The target is a DNA-binding helix-turn-helix protein from Kingella.

Target sequence: MTTPTPPTPKQPRATKNKTTLSAQQRSAFRNQILRELWQGKLTQGQALKRLRIEMLGLKQAQFAKLVGISLPSLSNVENDRVVSVELINKAFKPFGVALSLVPMRFDEMEAMF

Starting antibody Fv, numbered sequentially along each chain: VH: QVQLQESGPGLVKPSETLSLTCTVSGFSLIFDFWHWVRQAPGKGLEWLGVILQKYYTHYNTPFTSRLTISVDTSKNQFSLKLSSVTAADTAVYYCARNIRMVMDHWGQGTLVTVSS VL: EIVLTQSPDFQSVTPKEKVTITCRASQSIDDDFHWYQQKPDQSPKLLIKHISTLQSGIPSRFSGSGSGTDFTLTINSLEAEDAATYYCQQSDVLSVTFGQGTKLEIK

Predicted complex (target, then binder):
């Protein structure tokens, strides 16, 4: 009886239909992902993965090179593993966002704006 | 539809700075990679550099000291400045959009002649 | 830096014939390898992306293949409108290079 050969997984490519989004659709798309992150509907890793694929259309290795972090570090960020704030900020920088401290109370946060 | 249009002076004197603007309609510049490519008369395509918003720029090695690519998102434009030009910089200059590492849209090209 | 070398530099061809253009890379390339067509006095046009995927609107007589360092563009039945210069390209966030071009003319 022969042991089965384990399958070789292939990484999924970024979606092919990014080329059809209008300027307004691209901005709204980023903002919706960020809104879902703020609402708790997405984790940080899930939000980053969607932004990488849906906004930039890059494979993990390409994105890691762009933001200047290792591929294992990017994988850790996208899988919500414990990483430094510095790595998270590097990964989100192309999208114009970073981690910051904000008031926990809504009325205090609203008063600042 | 996405349209890219190069504009700028068609004649530049030696030692001066070549300055071009690419105006993009139909897409926002944000979140895409924008390239400059040139083609000397009768010659092949030569990649000059790329910009992603104000975050990332990268220039082909021979141009690192002379080339600046910049973006103006309010006008939906990105620009090229090439300093200290010589006759060797005479070429048709193209702007191009890159998504997923593919240049899927190109401008019409503009000829820039470097001559006294 | 990756150097792309095309072959042949020039080819004069008869309509309806099969044409093969090759592109060799100095280093192995994943799948960010593309072909462009440039007709006289026009800008380049994307023909085939990611080795073998035809761009929308490109006739099925065009095909691409290859892997590693060796890539091929094939035109299975040449039409007169296919007279153009063809460029291969590799793309990376740190570097983009083009082959030197292959000019096809109609006999």
């Amino acid at each position: 009886m022969t042991t089965p050969t384990p399958p070789t997984p292939k990484q999924p490519r970024a979606t092919k239909n990014k080329t059809t989004l209008s300027a307004q659709q691209r901005s709204a798309f980023r903002n919706q992902i960020l809104r879902e992150l703020w609402q708790g509907k997405l984790t940080q890793g899930q939000a980053l993965k969607r932004l990488r694929i849906e906004m930039l259309g890059l494979k993990q290795a390409q994105f890691a090179k762009l933001v200047g972090i290792s591929l294992p570090s990017l994988s850790n960020v996208e899988n919500d593993r414990v990483v430094s704030v510095e790595l998270i900020n590097k990964a989100f920088k192309p999208f114009g966002v970073a981690l910051s401290l904000v008031p926990m109370r809504f009325d205090e946060m609203e008063a600042m704006f | 539809q996405v349209q890219l249009q190069e504009s700028g002076p068609g004649l530049v004197k030696p030692s001066e700075t070549l300055s071009l603007t690419c105006t993009v309609s139909g897409f926002s510049l944000i979140f895409d990679f924008w390239h400059w490519v040139r083609q000397a008369p009768g010659k092949g395509l030569e990649w000059l550099g790329v910009i992603l918003q104000k975050y990332y720029t990268h220039y082909n090695t021979p141009f690192t000291s002379r080339l600046t690519i910049s973006v103006d998102t309010s006008k939906n434009q990105f620009s090229l400045k090439l300093s200290s030009v010589t006759a060797a910089d005479t070429a048709v200059y193209y702007c191009a959009r890159n998504i997923r590492m593919v240049m899927d849209h190109w401008g019409q090209g503009t000829l820039v002649t470097v001559s006294s | 830096e990756i150097v792309l070398t095309q072959s042949p530099d020039f080819q004069s061809v008869t309509p309806k014939e099969k044409v093969t253009i090759t592109c060799r890379a100095s280093q192995s390339i994943d799948d960010d390898f593309h072909w462009y067509q440039q007709k006289p006095d026009q800008s380049p046009k994307l023909l085939i992306k990611h080795i073998s995927t035809l761009q929308s609107g490109i006739p099925s007589r065009f095909s691409g293949s290859g892997s590693g360092t060796d890539f091929t563009l094939t035109i299975n039945s040449l039409e007169a409108e296919d007279a153009a210069t063809y460029y291969c390209q590799q793309s990376d966030v740190l570097s983009v290079t083009f082959g030197q071009g292959t000019k096809l003319e109609i006999k």

All structures and binding outcomes described here are computed rather than measured.

Round 1 applies heavy-chain G26V and F33W and light-chain D31E to the starting design, the initial reference. G26 grazes target S22, F33 rests against target L58 and L66, and D31 forms a salt bridge with target K59. The predicted verdict is a large loss. The variant cannot be placed reliably on the target, so its contacts are unknown. Crowding by tryptophan or loss of glycine's flexibility could contribute, but neither is tested alone.

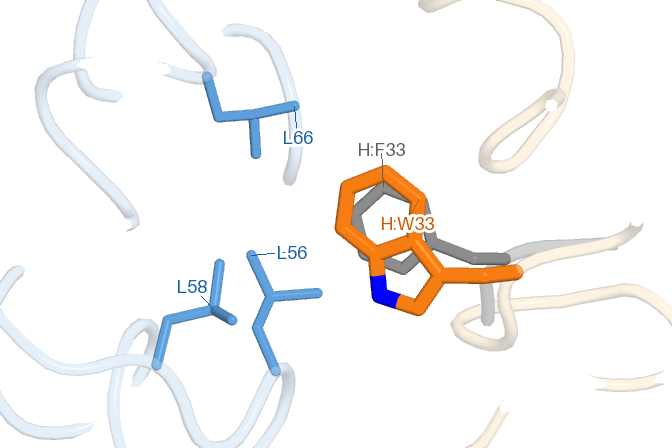
Heavy-chain F33W, with the old side chain in gray, the new one in orange, and target L56, L58 and L66 in blue. Only one of the repeated predictions is pictured each time, with dashes for its possible hydrogen bonds; a bond that most other predictions lack is treated as absent in the text.

Round 2 makes one mutation, heavy-chain L52F, in CDR-H2, where leucine touches target L56 and L66. In the predictions, this variant looks like a far better binder than the reference, and replaces it. Phenylalanine keeps both contacts and reaches target P94. Heavy-chain Q53 and Y56 also engage P94, the former hydrogen bonding to its backbone, although heavy-chain F31 and Y55 lose some packing. An aromatic ring probably fills this hydrophobic patch more completely than leucine.

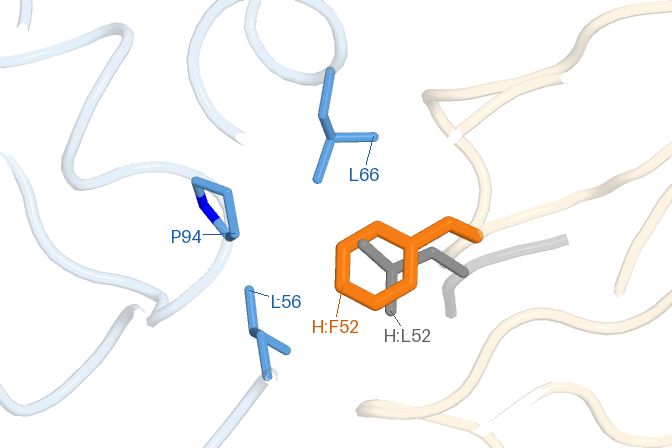
Heavy-chain L52F with target L56, L66 and P94.

Round 3 combines heavy-chain Q53N, Y56G and R100Q. Q53 hydrogen bonds to the target backbone at P94, Y56 covers target L66 and P94, and R100 touches target G57 while bonding to the backbone of I53 and E54. The combination is predicted to impair binding severely. N53 scarcely reaches P94, G56 makes no lasting contact, and Q100 shifts its hydrogen bonds to the target backbone at N17 and K18. All three side chains are shorter, so lost reach is a plausible cause.

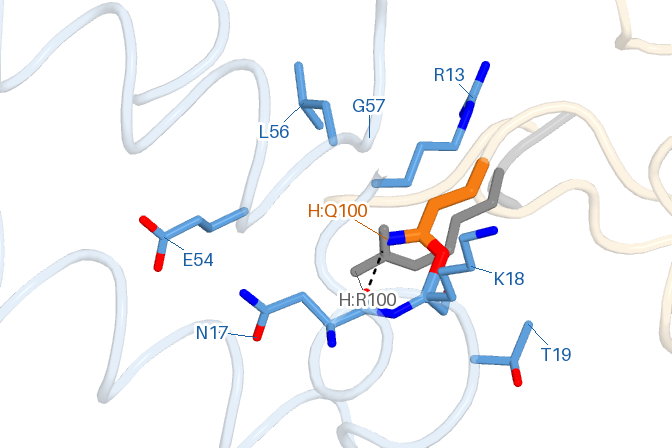
Heavy-chain R100Q with target N17, K18, E54 and G57.

Round 4 introduces heavy-chain Y55E and I99A and light-chain L94S. Y55 lies against target K93, I99 brushes target R26, and L94 contacts target K65 and L66. Applied to the reference, these mutations are expected to favor binding, and all three are carried forward. E55 forms a salt bridge with K93, A99 settles against target T19, and S94 retains only a faint contact with K65. The new charge pair and a closer fit of CDR-H3 may outweigh the lost packing, although their contributions cannot be separated.

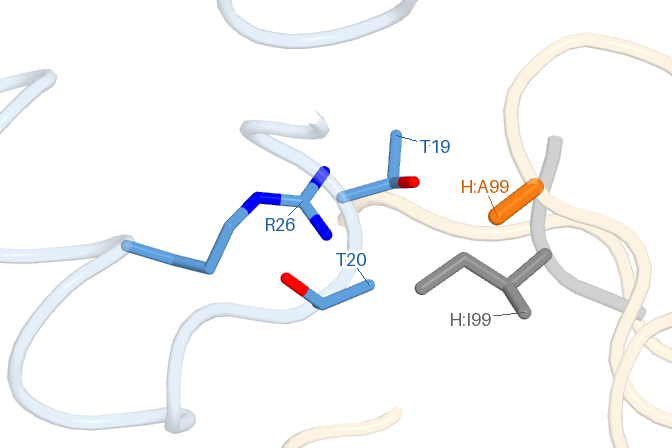
Heavy-chain I99A with target T19, T20 and R26.

Round 5 tests heavy-chain F27P with light-chain D30E and D92P. F27 contacts target S22 and R26, while D30 and D92 pair with target K59 and K65, respectively. The model estimates that binding is greatly diminished. E30 preserves its salt bridge, but P27 only skims target A23, and P92 gives up K65 for a marginal contact with target Q62. Neighboring light-chain V93 also loses packing, suggesting that proline may disturb loop shape as well as remove side-chain contacts.

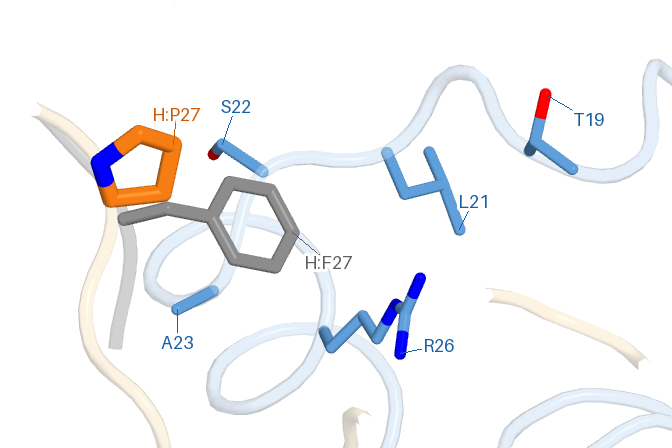
Heavy-chain F27P with target S22, A23 and R26.

Round 6 examines light-chain D30G alone, removing a CDR-L1 aspartate that both leans on target K59 and pairs with its charge. The computed verdict is neutral, and the reference is retained. Glycine hardly touches the lysine, so this salt bridge appears dispensable, perhaps because light-chain D31 and D32 still supply negative charge nearby.

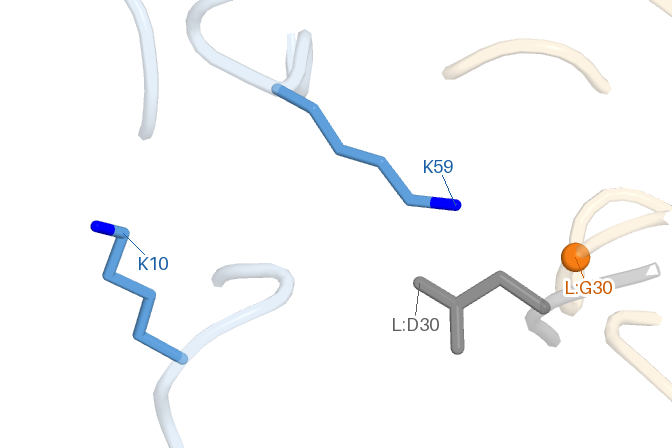
Light-chain D30G with target K10 and K59.

Round 7 brings together heavy-chain F52I, A99V and R100K. F52 spans target L56, L66 and P94, and A99 meets target T19. R100 lies along target K18, T19 and G57 and bonds to the backbone of I53 and E54. As modelled, the variant looks like a much worse binder than the reference. I52 keeps only L66, V99 merely grazes target R26, and K100 keeps only G57. Isoleucine probably covers less surface than the ring, and lysine lacks arginine's broad array of hydrogen-bond donors.

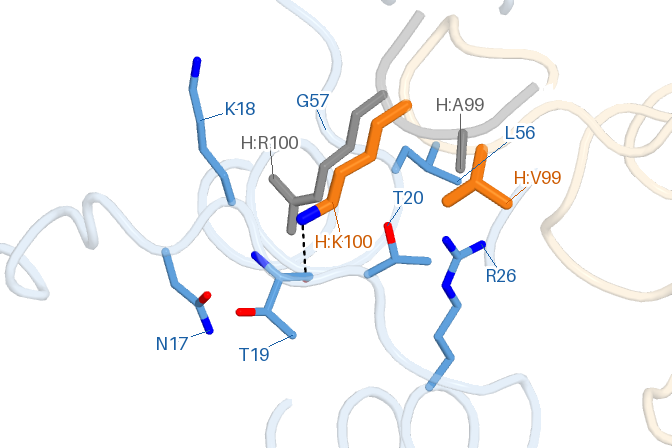
Heavy-chain R100K and A99V with target K18, T19, R26 and G57.

Round 8 makes the single mutation heavy-chain F31W in CDR-H1. F31 sits against target R30, M55, L56 and F95 and forms a backbone hydrogen bond with target R26. The mutation does not appreciably move predicted binding and is not kept. Tryptophan adds packing with target A23 and R26 and a hydrogen bond to target S27, but leaves L56, while heavy-chain R100 loses its bond to target I53. These changes may roughly cancel.

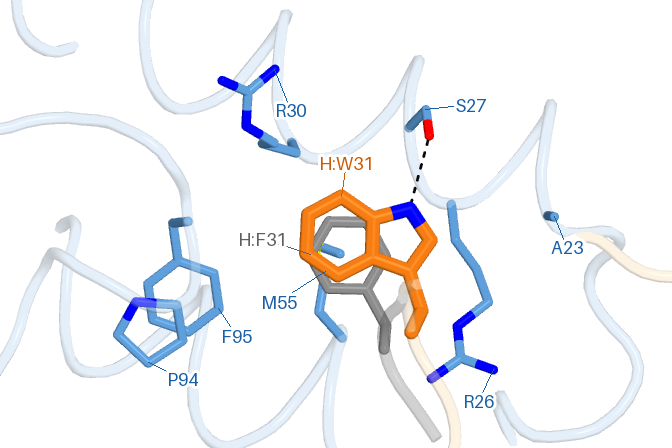
Heavy-chain F31W with target A23, R26, S27, R30, M55 and F95.

Round 9 combines heavy-chain F33I with light-chain D30E and V93I. F33 touches target L58 and L66, D30 pairs with target K59, and V93 contacts target L58, Q62 and K65. Applied to the reference, the set is computed to be binding-neutral and is not adopted. I33 retains L66 alone, E30 maintains the salt bridge, and I93 exchanges L58 for L66. Each mutation preserves charge or hydrophobic character, which may explain the tolerance.

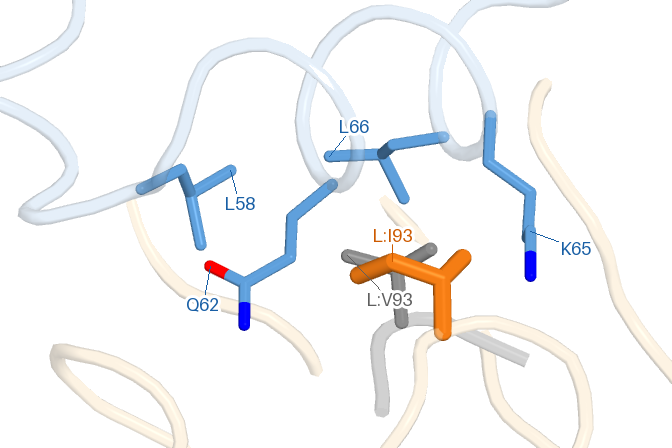
Light-chain V93I with target L58, Q62, K65 and L66.

Round 10 tests heavy-chain F33R, F52I and R97K. The two phenylalanines together cover target L56, L58, L66 and P94, while R97 bonds to the target backbone at T19 and lies near the like charge of target R26. The model estimates a sharp fall in binding. No dependable bound structure emerges, so contacts cannot explain the result. Placing a charge against leucines while removing both rings is nevertheless likely to be costly.

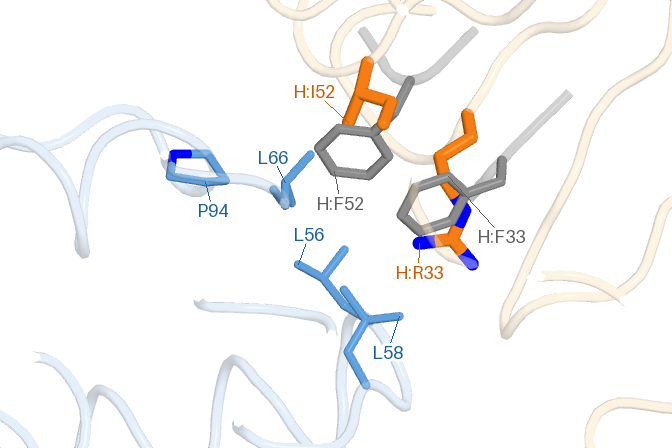
Heavy-chain F52I and F33R with target L56, L58, L66 and P94.

Round 11 introduces heavy-chain F31H and R97K and light-chain D92S. F31 covers target R30, M55, L56 and F95, R97 bonds to target T19, and D92 pairs with target K65. The predicted verdict is a large loss. H31 keeps the backbone bond to target R26 but packs only against M55, and neither K97 nor S92 holds a persistent contact. The smaller, more polar histidine may suit this largely hydrophobic site poorly, though the lost polar interactions could also matter.

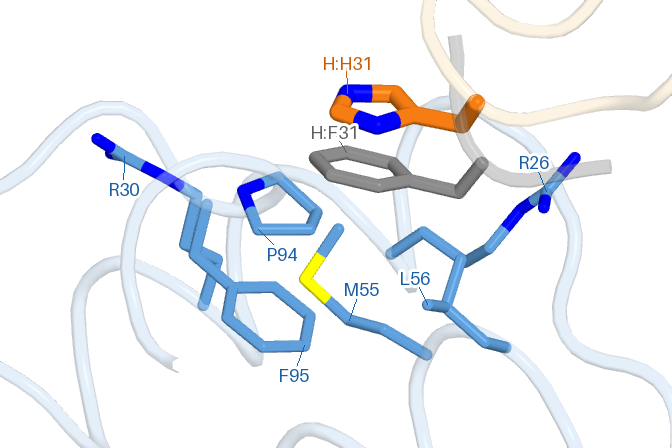
Heavy-chain F31H with target R26, R30, M55, L56 and F95.

Round 12 combines heavy-chain F31W, F52Y and H58F. F31 occupies the site around target M55 and F95, F52 contacts target L56, L66 and P94, and H58 has no stable partner on the target. In the predictions, the variant looks like a better binder and becomes the reference. W31 again bonds to target S27, Y52 trades L66 for a hydrogen bond to the P94 backbone, and F58 takes up L66. Because F31W alone is neutral, the gain probably involves one or both CDR-H2 mutations.

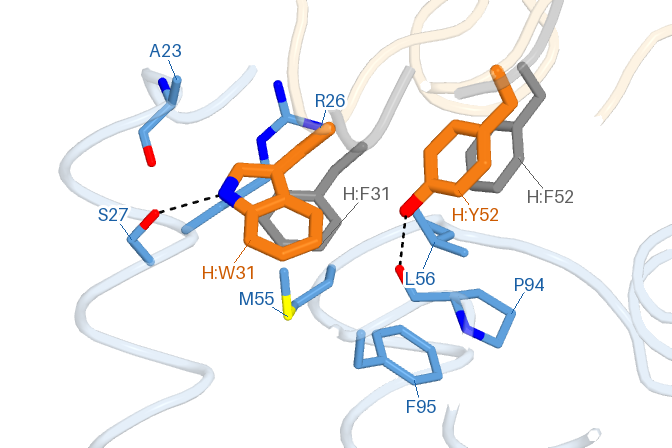
Heavy-chain F31W and F52Y with target S27, M55, L56, P94 and F95.

Round 13 examines light-chain S94T in CDR-L3, where serine just reaches target K65. The mutation leaves predicted binding essentially where it was, so serine stays. Threonine packs against K65, but light-chain V93 ceases to do so. The added methyl group seems simply to transfer a contact between neighbors.

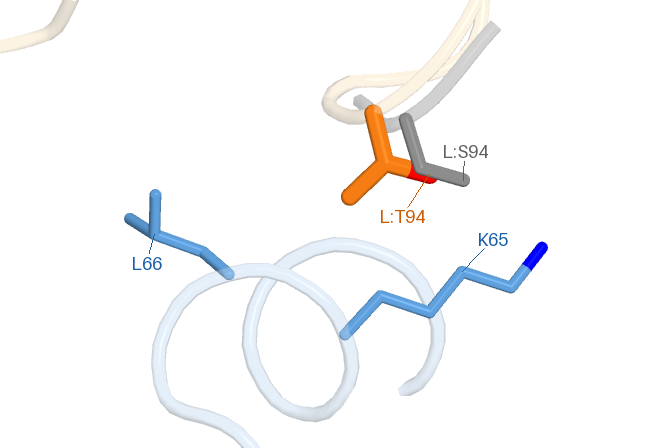
Light-chain S94T with target K65 and L66.

Round 14 tests heavy-chain F58I with light-chain K49Y and S94W. F58 rests on target L66, framework residue K49 has no regular target contact, and S94 brushes target K65. Applied to the reference, the set is expected to be binding-neutral and is not retained. I58 touches K65 and L66, Y49 remains unengaged, and W94 spreads over target L58, Q62 and K65, bonding to the Q62 backbone. Light-chain D92 meanwhile loses its salt bridge to K65, which may offset the added packing.

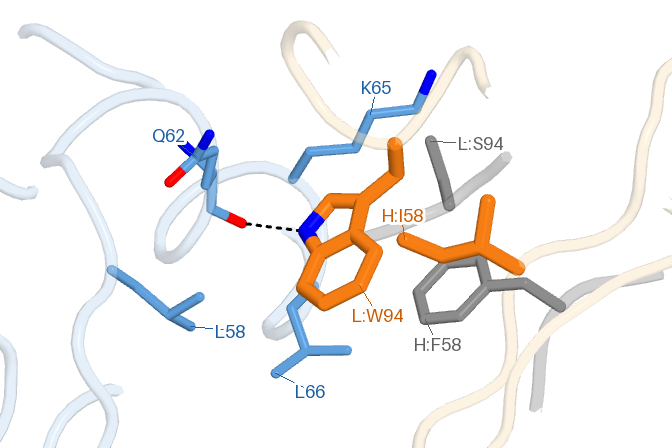
Light-chain S94W and heavy-chain F58I with target L58, Q62, K65 and L66.

Round 15 alters consecutive CDR-H1 residues through heavy-chain W31Y, D32G and F33Y. W31 contacts target A23, R26, S27, M55 and F95, D32 forms a salt bridge with R26, and F33 touches target L66. The model estimates that binding is strongly diminished. The variant's position is too uncertain to assign contacts. Loss of the charge pair, a looser loop and a hydroxyl beside the target's leucines are all possible causes.

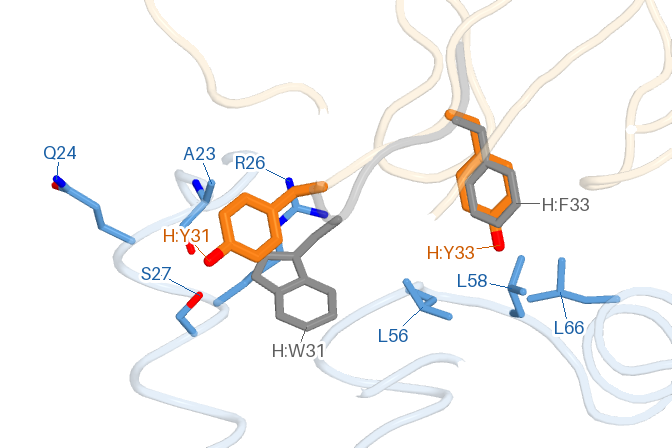
Heavy-chain W31Y and F33Y, with the variant laid onto the earlier design's pose, beside target A23, R26, S27, L58 and L66.

Round 16 introduces heavy-chain E55W and A99Q and light-chain D30K. E55 and D30 pair with target K93 and K59, respectively, and A99 now touches target T20. The combination is predicted to impair binding. W55 lies against target L66, K93 and P94, Q99 adds target R26 and a bond to the L21 backbone, and K30 sits against K59. The new contacts apparently do not make up for the missing salt bridges, the adjacent like charges, and packing lost by heavy-chain Y56 and F58.

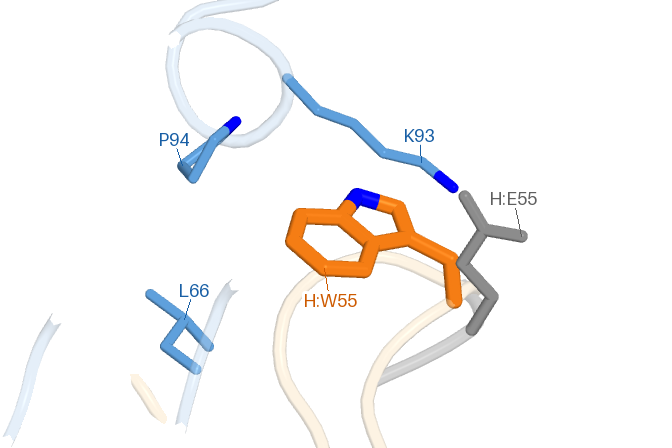
Heavy-chain E55W, with the old binder laid onto the new pose, beside target L66, K93 and P94.

Round 17 combines heavy-chain S28N and Y56N with light-chain D30R. S28 grazes target A23, Y56 covers target L66 and P94, and D30 pairs with target K59. The computed verdict is a large loss. Without a reliable complex the cause remains open, but removing the Y56 ring and placing a positive charge near K59 each echo an earlier unfavorable round.

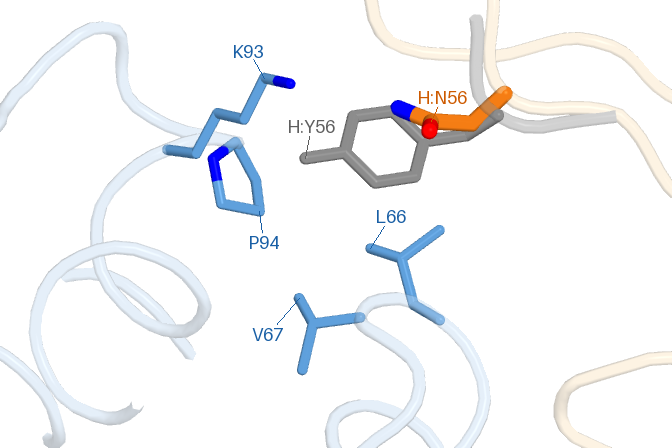
Heavy-chain Y56N, with the variant laid onto the earlier design's pose, beside target L66, V67, K93 and P94.

The best design overall is the round 12 variant, which has a confidently modelled interface and is predicted to bind far better than the start. It differs from the start by heavy-chain F31W, L52Y, Y55E, H58F and I99A and light-chain L94S.

Final sequence: VH: QVQLQESGPGLVKPSETLSLTCTVSGFSLIWDFWHWVRQAPGKGLEWLGVIYQKEYTFYNTPFTSRLTISVDTSKNQFSLKLSSVTAADTAVYYCARNARMVMDHWGQGTLVTVSS VL: EIVLTQSPDFQSVTPKEKVTITCRASQSIDDDFHWYQQKPDQSPKLLIKHISTLQSGIPSRFSGSGSGTDFTLTINSLEAEDAATYYCQQSDVSSVTFGQGTKLEIK

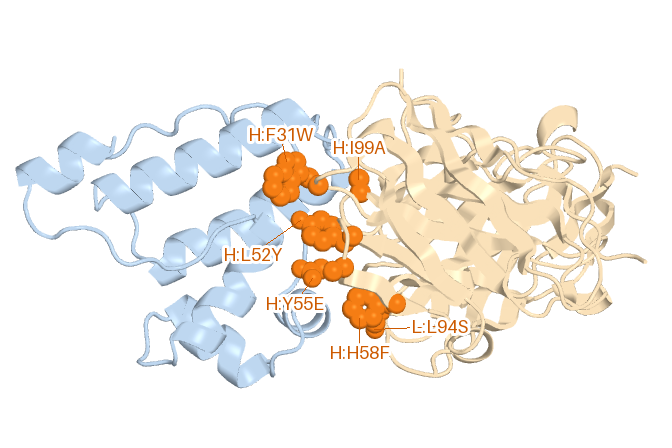
The whole final complex, with the target in pale blue, the binder in pale orange, and side chains that differ from the start as orange spheres.

The predictions favor a binder that covers the hydrophobic surface around target M55, L56, L66, P94 and F95 with aromatic side chains. The clearest evidence is at heavy-chain position 52, where phenylalanine alone far outperforms leucine, and where tyrosine can also bond to the P94 backbone. Phenylalanine or tryptophan suits heavy-chain position 31, and tyrosine appears useful at 56. Heavy-chain positions 33 and 58 carry phenylalanine but accept isoleucine in the combinations tested.

Around this core, the favored designs meet the target's positive charges with acidic residues: heavy-chain D32 with R26, heavy-chain E55 with K93, the light-chain aspartates at 30 to 32 with K59, and light-chain D92 with K65. They also keep a small residue at heavy-chain position 99 and arginine at 100, which reaches the target backbone. Light-chain position 94 is permissive, and light-chain D30 can be spared. On the less direct evidence of combined mutations, the predictions disfavor positive charge at light-chain position 30 or heavy-chain position 33, larger rings at the latter, proline at heavy-chain position 27 or light-chain position 92, and removal of the rings at heavy-chain positions 52 and 56.